# Fitting a nanobody to the helical face of HPT

This site on HPT, a histidine phosphotransfer domain protein from Rhodobacterales, poses a problem of mixed chemistry. Its helices display oily methionine, valine and phenylalanine side chains beside negatively charged glutamates. Covering the oily groups is generally favorable, but stripping water from nearby charges has a cost.

Target sequence: MIDWGRVSALREEVGREAFEEVVLMFLEETDETIRRLSAAPVAPLDEMLHFLKGSALNLGFRSVSRLCQEGERLAACGRGAEVELGVLVTSYRLARVEFLKGLERMEAG

Starting nanobody sequence: QLQLVESGGGLVQAGGSMRLSCAASRNFDSSIVGWHRQAPGKQRELVAKIRFTRTSYADSVKGRFTISRDNTKNTVYLQMNSLKVEDTAVYYCAALDSYDGNFYWGQGTQVTVSS

Predicted structure:
Amino acid sequence: MIDWGRVSALREEVGREAFEEVVLMFLEETDETIRRLSAAPVAPLDEMLHFLKGSALNLGFRSVSRLCQEGERLAACGRGAEVELGVLVTSYRLARVEFLKGLERMEAG
Amino acid sequence: QLQLVESGGGLVQAGGSMRLSCAASRNFDSSIVGWHRQAPGKQRELVAKIRFTRTSYADSVKGRFTISRDNTKNTVYLQMNSLKVEDTAVYYCAALDSYDGNFYWGQGTQVTVSS
């Protein structure tokens, strides 16, 4: 699920000319974090999920952010093995597709 | 919470030079840091960005502006040379914080280029 109200608010905050560049900066970082979560993570899991939570909120990736918040809580309590990383990665990939499709509609309007 | 404070703006004649500073409240060495500007009645635009040693620039400033960082001072700079009247704007420092994933803005510093 994408919070399109947040996406629109980000666009107004940064300006339409800068918006594409700012979105690309977020996606570059979130894509890399997801890649690392899919592989052998180098950083502590709670730190990676904390970062992804914040970036997801800024992009309006509401479902992803909620998964990151729960996973961060578990990892911080030493329960990192309970984090459903496969669900998180899948949710991110689906959100990313929906987001980019919706951006095309926003830019056309 | 990352705080960003810009300084160095002011009045300068066309053809002149000016250096802006963006000081961070904590280490942001791994963060993407950018300079944005907004002229009166215009939308904000990204002028330059830096992550580690990788830099990029808007076409309108290439060859005239240089972004750099001094990690010992938690500070990013924008060196602006060969300034033009169209460079007149409020310049904002912004960062995508590598720690919490949030996007932070400074308060802005005015740059006015007179003919």
């Amino acid at each position: 699920m994408i919070d399109w109200g947040r996406v629109s608010a980000l666009r107004e905050e940064v300006g339409r000319e800068a918006f594409e560049e700012v979105v690309l900066m977020f996606l570059e970082e979130t894509d890399e974090t997801i890649r690392r979560l899919s592989a052998a993570p180098v950083a502590p899991l709670d730190e990676m999920l904390h970062f992804l939570k914040g970036s997801a909120l800024n992009l309006g990736f509401r479902s992803v952010s909620r998964l990151c918040q729960e996973g961060e809580r578990l990892a911080a309590c030493g329960r990192g093995a309970e984090v459903e990383l496969g669900v998180l990665v899948t949710s991110y990939r689906l959100a990313r597709v929906e987001f980019l499709k919706g951006l095309e509609r926003m830019e056309a309007g | 919470q990352l705080q960003l404070v810009e300084s160095g703006g002011g009045l300068v004649q066309a053809g002149g030079s000016m250096r802006l500073s963006c000081a961070a409240s904590r280490n942001f060495d791994s963060s993407i840091v950018g300079w944005h500007r907004q002229a009166p009645g215009k939308q904000r635009e990204l002028v330059a960005k830096i992550r580690f040693t990788r830099t990029s620039y808007a076409d309108s400033v290439k060859g005239r502006f240089t972004i750099s960082r001094d990690n010992t001072k938690n500070t990013v700079y924008l060196q602006m040379n060969s300034l033009k009247v169209e460079d007149t704007a409020v310049y904002y420092c912004a960062a995508l914080d590598s720690y919490d994933g949030n996007f932070y803005w400074g308060q802005g510093t005015q740059v006015t280029v007179s003919s």

All structures here are computer models, and every effect on binding is predicted from them, not measured. Residues are numbered sequentially along each chain, without an antibody numbering scheme. Each candidate makes one edit to the baseline, the best binder so far, and is compared with it.

## CDR1 and the target's central methionine

Candidate 1. Binder Ile32 rests against target Met25 and Glu29. What happens with valine in place of Ile32?

Result: The modelled interface improves, and Val32 joins the baseline. Valine keeps both contacts, while binder Phe103 loses its contact with target Met25. The shorter branched side chain may fit more easily, though the contacts do not establish why.

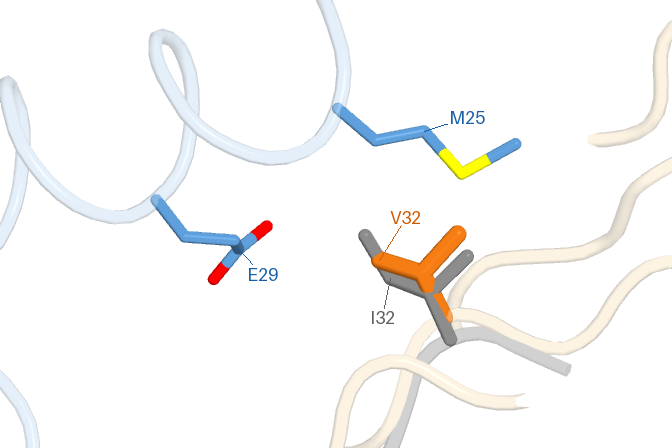
Valine in place of Ile32 beside target Met25 and Glu29, with the old side chain gray, the new one orange and target residues blue. Each close-up shows one of several predicted models, with close polar atoms joined by dashes; some don't hold up in repeat predictions, and the text doesn't count them.

## CDR3 and the hydrophobic patch

Candidate 2. Binder Phe103 lies on target Val14, Val22 and Phe26. How does histidine in place of Phe103 fare?

Result: The modelled interaction gets much weaker, and no reliable bound arrangement emerges. Histidine's smaller, polar ring probably suits these nonpolar neighbors poorly.

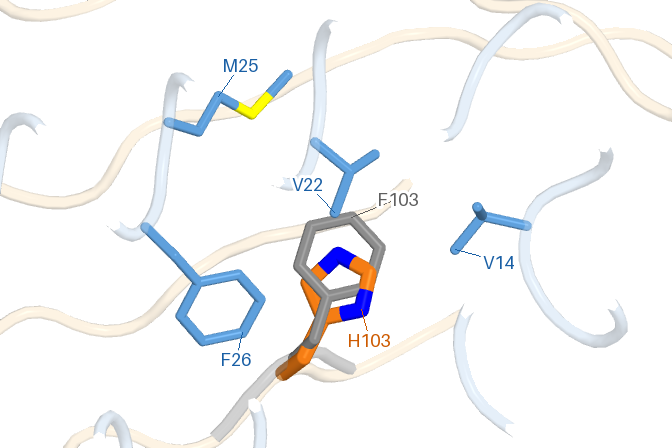
Histidine in place of Phe103, overlaid on the baseline pose, with target Val14, Val22, Met25 and Phe26.

Candidate 3. Against the same target trio of Val14, Val22 and Phe26, what does methionine in place of Phe103 do?

Result: It is predicted to diminish binding greatly, so Phe103 stays. Methionine contacts target Val22, Met25 and Phe26 but misses Val14. Binder Gly101 and Trp105 lose their hydrogen bonds to target Asn58 and Glu13, respectively, although binder Lys49 gains a salt bridge to target Glu28. Oiliness alone seems insufficient without phenylalanine's broad, flat shape.

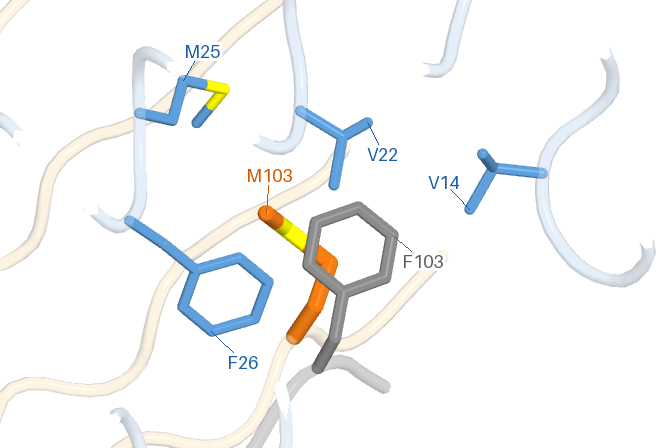
Methionine in place of Phe103, with target Val14, Val22, Met25 and Phe26.

## Charged side chains in CDR3 and CDR2

Candidate 4. Binder Asp100, in CDR3, only grazes target His50, Phe51, Gly54 and Ser55. What follows from threonine in place of Asp100?

Result: The modelled interface deteriorates sharply, and the edit is dropped. The binder shifts, leaving threonine just brushing target Asn58. Binder Lys49 gains salt bridges to target Glu28 and Glu29, but binder Gln43 loses its hold on target Arg16. Aspartate may help position the loop despite making little contact itself.

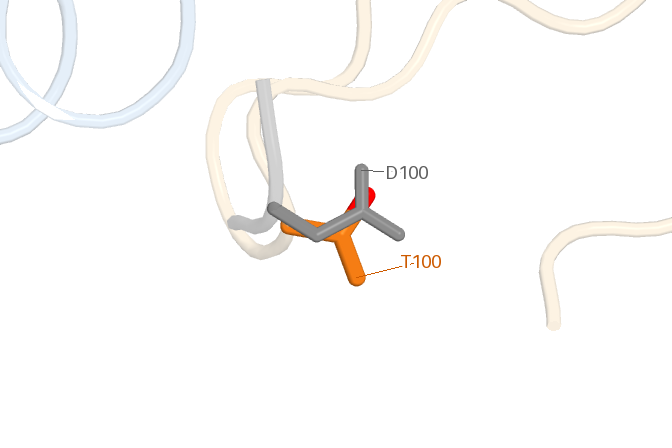
Threonine in place of Asp100, with the baseline binder overlaid on the new pose.

Candidate 5. In CDR2, binder Lys49 forms a salt bridge with target Glu21 and leans on Met25. What is the effect of methionine in place of Lys49?

Result: Predicted binding is greatly diminished, so lysine remains. The binder docks differently, with methionine against target Glu21, Val22 and Met25. Methionine offers a similarly flexible chain but no charge, so the missing salt bridge is a likely cause.

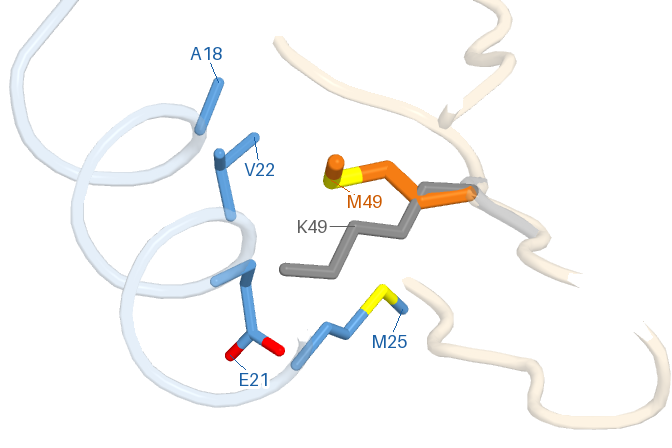
Methionine in place of Lys49, with the baseline binder overlaid on the new pose beside target Ala18, Glu21, Val22 and Met25.

## CDR3 along the target's helices

Candidate 6. Binder Leu96 nestles against target Met25, Phe26 and Glu29. How does the site respond to arginine in place of Leu96?

Result: The modelled interaction gets far weaker, and leucine is kept. The binder cannot be placed with confidence. Arginine could in principle pair with target Glu29, but its long, charged side chain probably fits badly beside Met25 and Phe26.

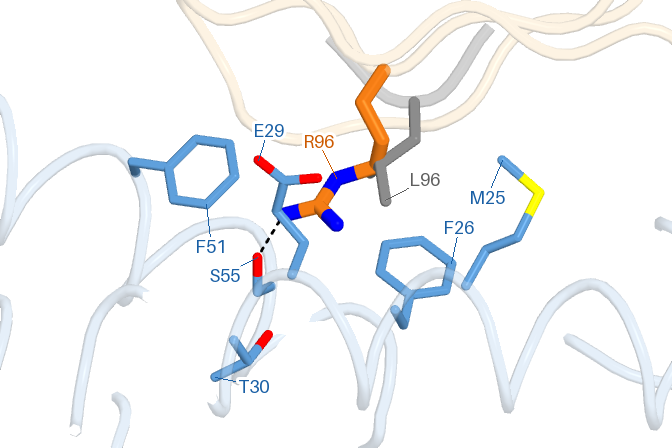
Arginine in place of Leu96, with target Met25, Phe26, Glu29, Thr30, Phe51 and Ser55.

Candidate 7. Binder Tyr99 lightly touches target Glu47, His50 and Phe51. What comes of serine in place of Tyr99?

Result: The modelled interface deteriorates, so the baseline stands. Serine retains only faint contact with target His50. Binder Lys49 and Phe103 gain contacts, but binder Trp105 loses its hydrogen bond to target Glu13. Serine may be too short to cover this edge of the site.

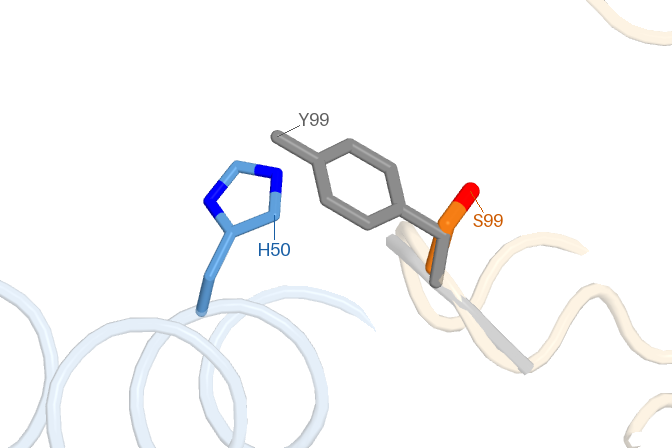
Serine in place of Tyr99, beside target His50.

Candidate 8. Binder Asp97 makes only glancing contact with target Phe51. What does methionine in place of Asp97 bring?

Result: This edit is predicted to diminish binding steeply and is set aside. Methionine still scarcely reaches target Phe51, while binder Leu46 loses contact with target Met25 and binder Trp105 loses its hydrogen bond to target Glu13. These distant changes suggest that aspartate supports the loop's shape.

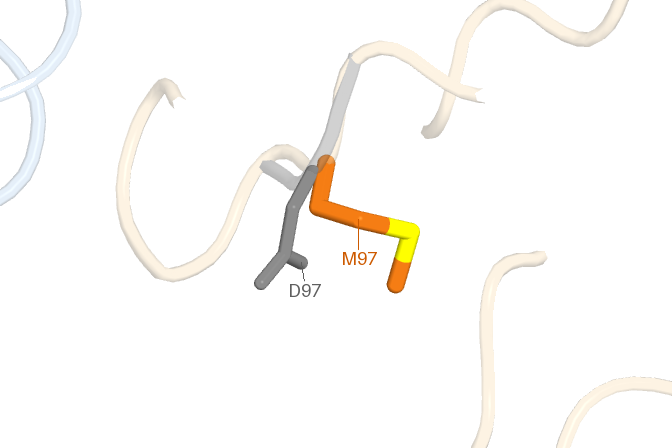
Methionine in place of Asp97 in the binder's CDR3.

Candidate 9. Binder Ser98 also skims target Phe51. How does tryptophan in place of Ser98 compare?

Result: The modelled interaction becomes much weaker, and serine stays. Tryptophan does settle against target Phe51, but binder Gln43 and Leu46 lose their packing against target Arg16 and Met25, respectively. The bulky ring may gain its local contact by unseating the framework.

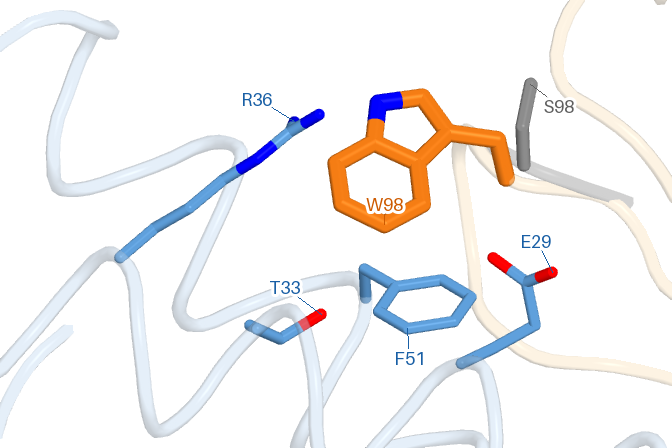
Tryptophan in place of Ser98, with target Glu29, Thr33, Arg36 and Phe51.

Candidate 10. Binder Tyr99 still sits at the fringe of target Glu47, His50 and Phe51. What about arginine in place of Tyr99?

Result: Predicted binding is essentially unchanged, and the baseline keeps tyrosine. Arginine brushes target His50 and Phe51. Taken with the serine result, this suggests that reach matters more here than an aromatic ring.

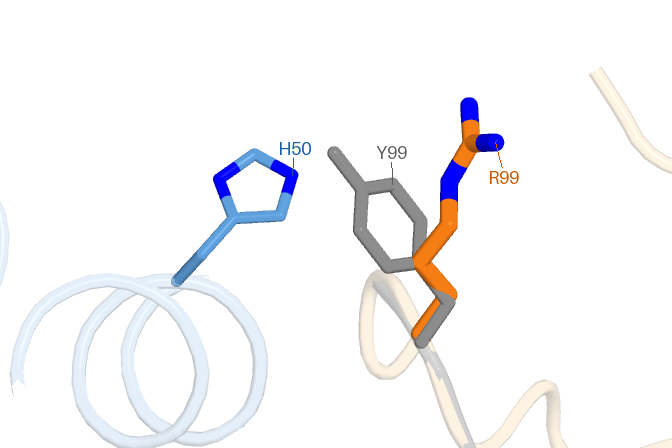
Arginine in place of Tyr99, beside target His50.

Candidate 11. The backbone of binder Gly101 hydrogen-bonds to the backbone of target Ser55 and to Asn58. What happens with aspartate in place of Gly101?

Result: The modelled interface deteriorates severely, so glycine remains. No dependable pose is found. Backbone hydrogen bonds require a close approach, which probably leaves no room for a side chain.

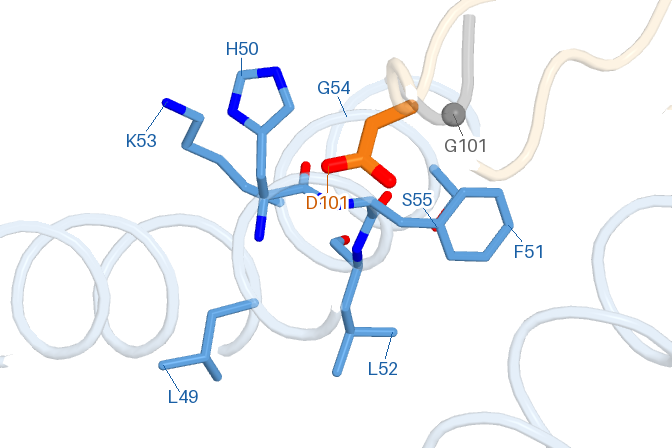
Aspartate in place of Gly101, overlaid on the baseline pose, with target Leu49 through Ser55.

## Charged side chains in CDR1 and CDR2

Candidate 12. Binder Asp29, in CDR1, has no consistent contact with the target. Does serine in place of Asp29 make a difference?

Result: The edit is predicted to boost binding, and Ser29 joins Val32 in the baseline. Serine has no lasting contact either, so contacts do not explain the gain. Removing a negative charge might ease long-range repulsion from this acidic target.

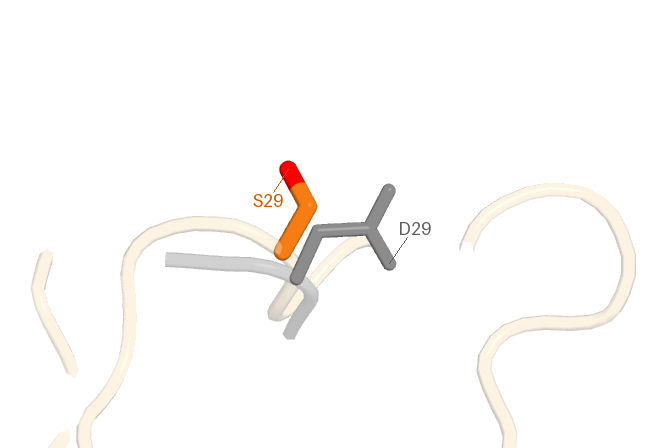
Serine in place of Asp29 in the binder's CDR1.

Candidate 13. Binder Arg51, in CDR2, lies along target Glu28 and Glu29 and forms a salt bridge with the latter. What does lysine in place of Arg51 do?

Result: The modelled interaction gets stronger, and Lys51 is carried forward. Lysine keeps the packing and salt bridge at target Glu29 but leaves Glu28, while binder Leu46 and Lys49 lose contact with target Met25. Its compact charged tip may suit Glu29 better, although the contacts alone do not account for the gain.

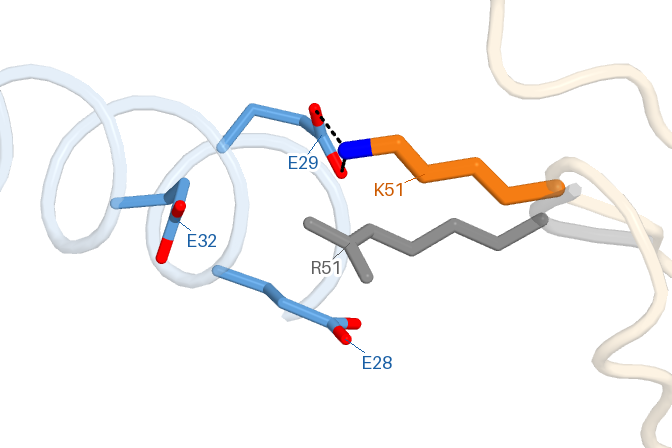
Lysine in place of Arg51, with target Glu28, Glu29 and Glu32.

## CDR3 near target Phe26 and Asn58

Candidate 14. In this baseline, binder Leu96 still meets target Met25, Phe26 and Glu29. How does valine in place of Leu96 fare?

Result: The modelled interface deteriorates greatly, and the edit is not kept. Valine retains those partners and adds target Phe51, but binder Gly101 loses its backbone hydrogen bond to target Asn58. A shorter side chain that branches next to the backbone may change how the loop sits.

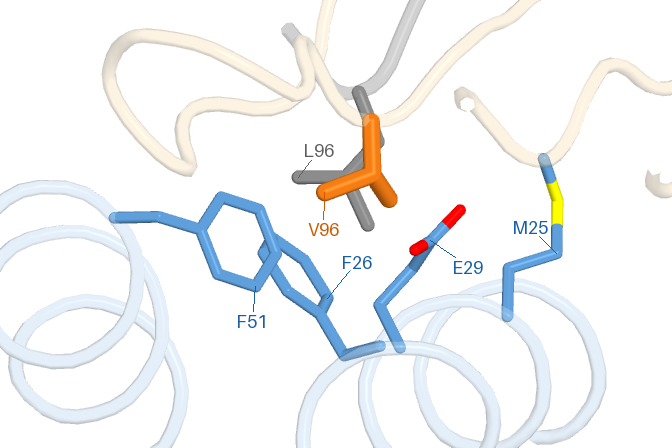
Valine in place of Leu96, with target Met25, Phe26, Glu29 and Phe51.

Candidate 15. In the baseline, binder Gly101 hydrogen-bonds through its backbone to target Asn58. What follows from tyrosine in place of Gly101?

Result: Binding is predicted to diminish sharply, and glycine stays. The binder's placement becomes uncertain, plausibly because a large ring cannot fit where the loop meets the helix.

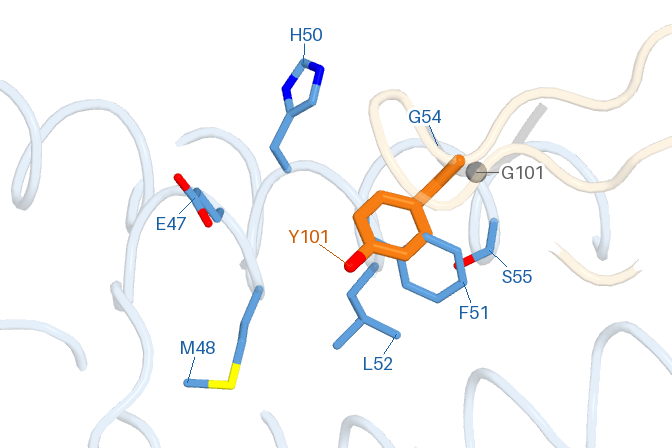
Tyrosine in place of Gly101, overlaid on the baseline pose, with target residues including His50, Phe51, Gly54 and Ser55.

Candidate 16. Starting from that same backbone bond to target Asn58, what is the effect of leucine in place of Gly101?

Result: The modelled interaction again gets far weaker, with no trustworthy pose, and the baseline holds. Acidic, aromatic and aliphatic replacements all behave alike, which points to a need for glycine's small size or unusual backbone freedom.

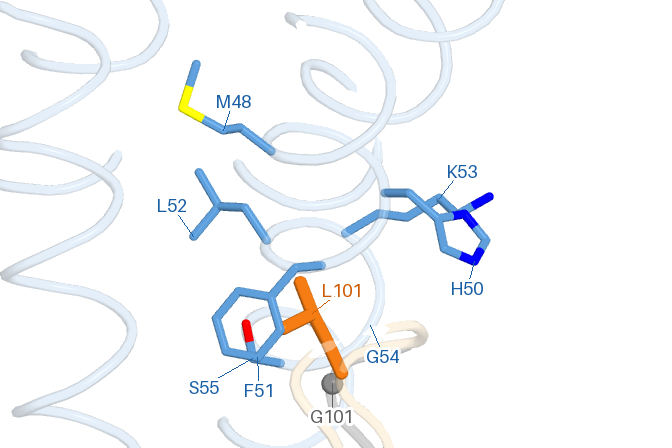
Leucine in place of Gly101, overlaid on the baseline pose, with target residues including His50, Phe51, Gly54 and Ser55.

Candidate 17. Binder Phe103 continues to cover target Val14, Val22 and Phe26. With Ser29 and Lys51 now in the binder, what does histidine in place of Phe103 do?

Result: The modelled interface deteriorates steeply, so phenylalanine is retained. Histidine contacts only target Phe26, and binder Gly101 loses its hydrogen bond to target Asn58. The polar ring appears unable to cover the target's valines.

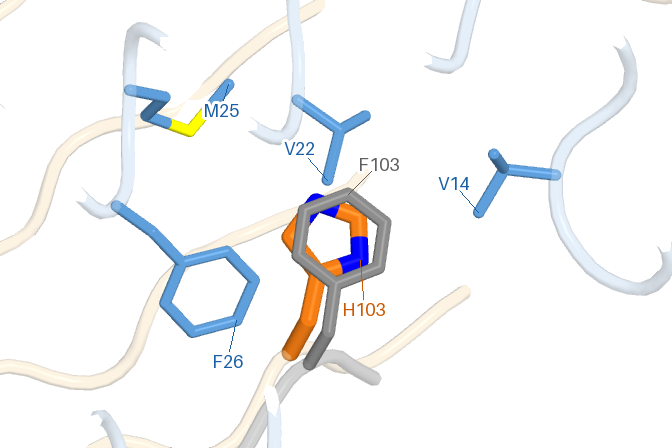
Histidine in place of Phe103, with target Val14, Val22, Met25 and Phe26.

Candidate 18. Binder Leu96 sits against target Met25, Phe26 and Glu29. How does its isomer compare, with isoleucine in place of Leu96?

Result: The modelled interaction gets weaker, though less so than with valine, and leucine stays. Isoleucine keeps target Met25 and Phe26 but trades Glu29 for Phe51. Binder Gln43 and Lys49 gain packing, yet the bond from binder Gly101 to target Asn58 disappears again. Matching leucine's size seems to help, but the position of the branch probably matters too.

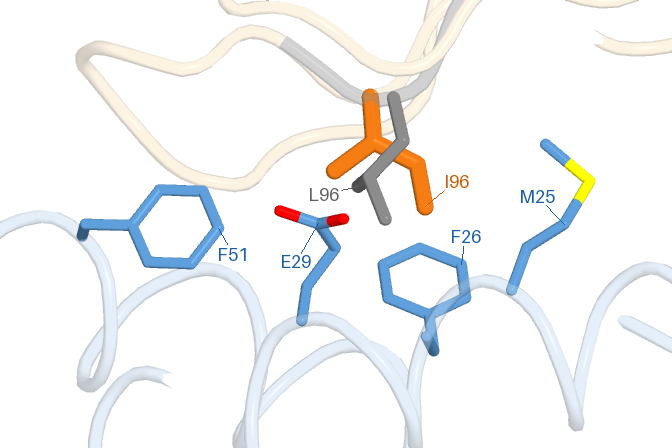
Isoleucine in place of Leu96, with target Met25, Phe26, Glu29 and Phe51.

## The whole interface

The best design overall is candidate 13, with serine in place of Asp29, valine in place of Ile32 and lysine in place of Arg51. Its modelled interaction is far stronger than that of the starting design, and its interface is predicted with confidence.

Final sequence: QLQLVESGGGLVQAGGSMRLSCAASRNFSSSVVGWHRQAPGKQRELVAKIKFTRTSYADSVKGRFTISRDNTKNTVYLQMNSLKVEDTAVYYCAALDSYDGNFYWGQGTQVTVSS

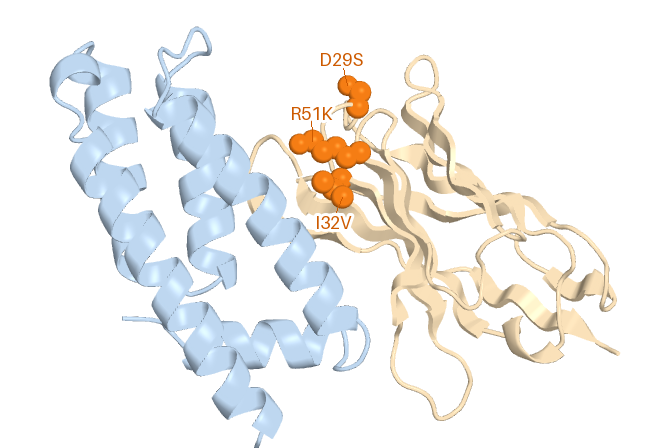
The final complex, with the target pale blue, the binder pale orange and binder Ser29, Val32 and Lys51 as orange spheres.

## What this target wants from a binder

The predictions favor a closely fitted nonpolar center. Binder Phe103 supplies a nonpolar ring for target Val14, Val22 and Phe26. Binder Leu96 has the preferred size and branching for target Met25, Phe26 and Glu29, with the compact Val32 also covering Met25 and Glu29.

Around that center, they favor polar anchors. Binder Lys51 pairs with target Glu29, and binder Gly101 and Asn102 hydrogen-bond to target Asn58. In the framework, Gln43 bonds to the backbone of target Arg16, and Trp105 meets target Glu13 and Val14. No candidate tests alternatives to Gln43, Asn102 or Trp105.

Elsewhere on the binder, the models prefer lysine to methionine at 49, serine to aspartate at 29, and a long side chain at 99 near target His50. They disfavor side chains at 101, charge or branching next to the backbone at 96, a polar ring or flexible chain at 103, and tryptophan's bulk at 98. They also argue against removing negative charge indiscriminately: Asp97 and Asp100 hardly contact this acidic target, yet the replacement tried at each is predicted to diminish binding greatly.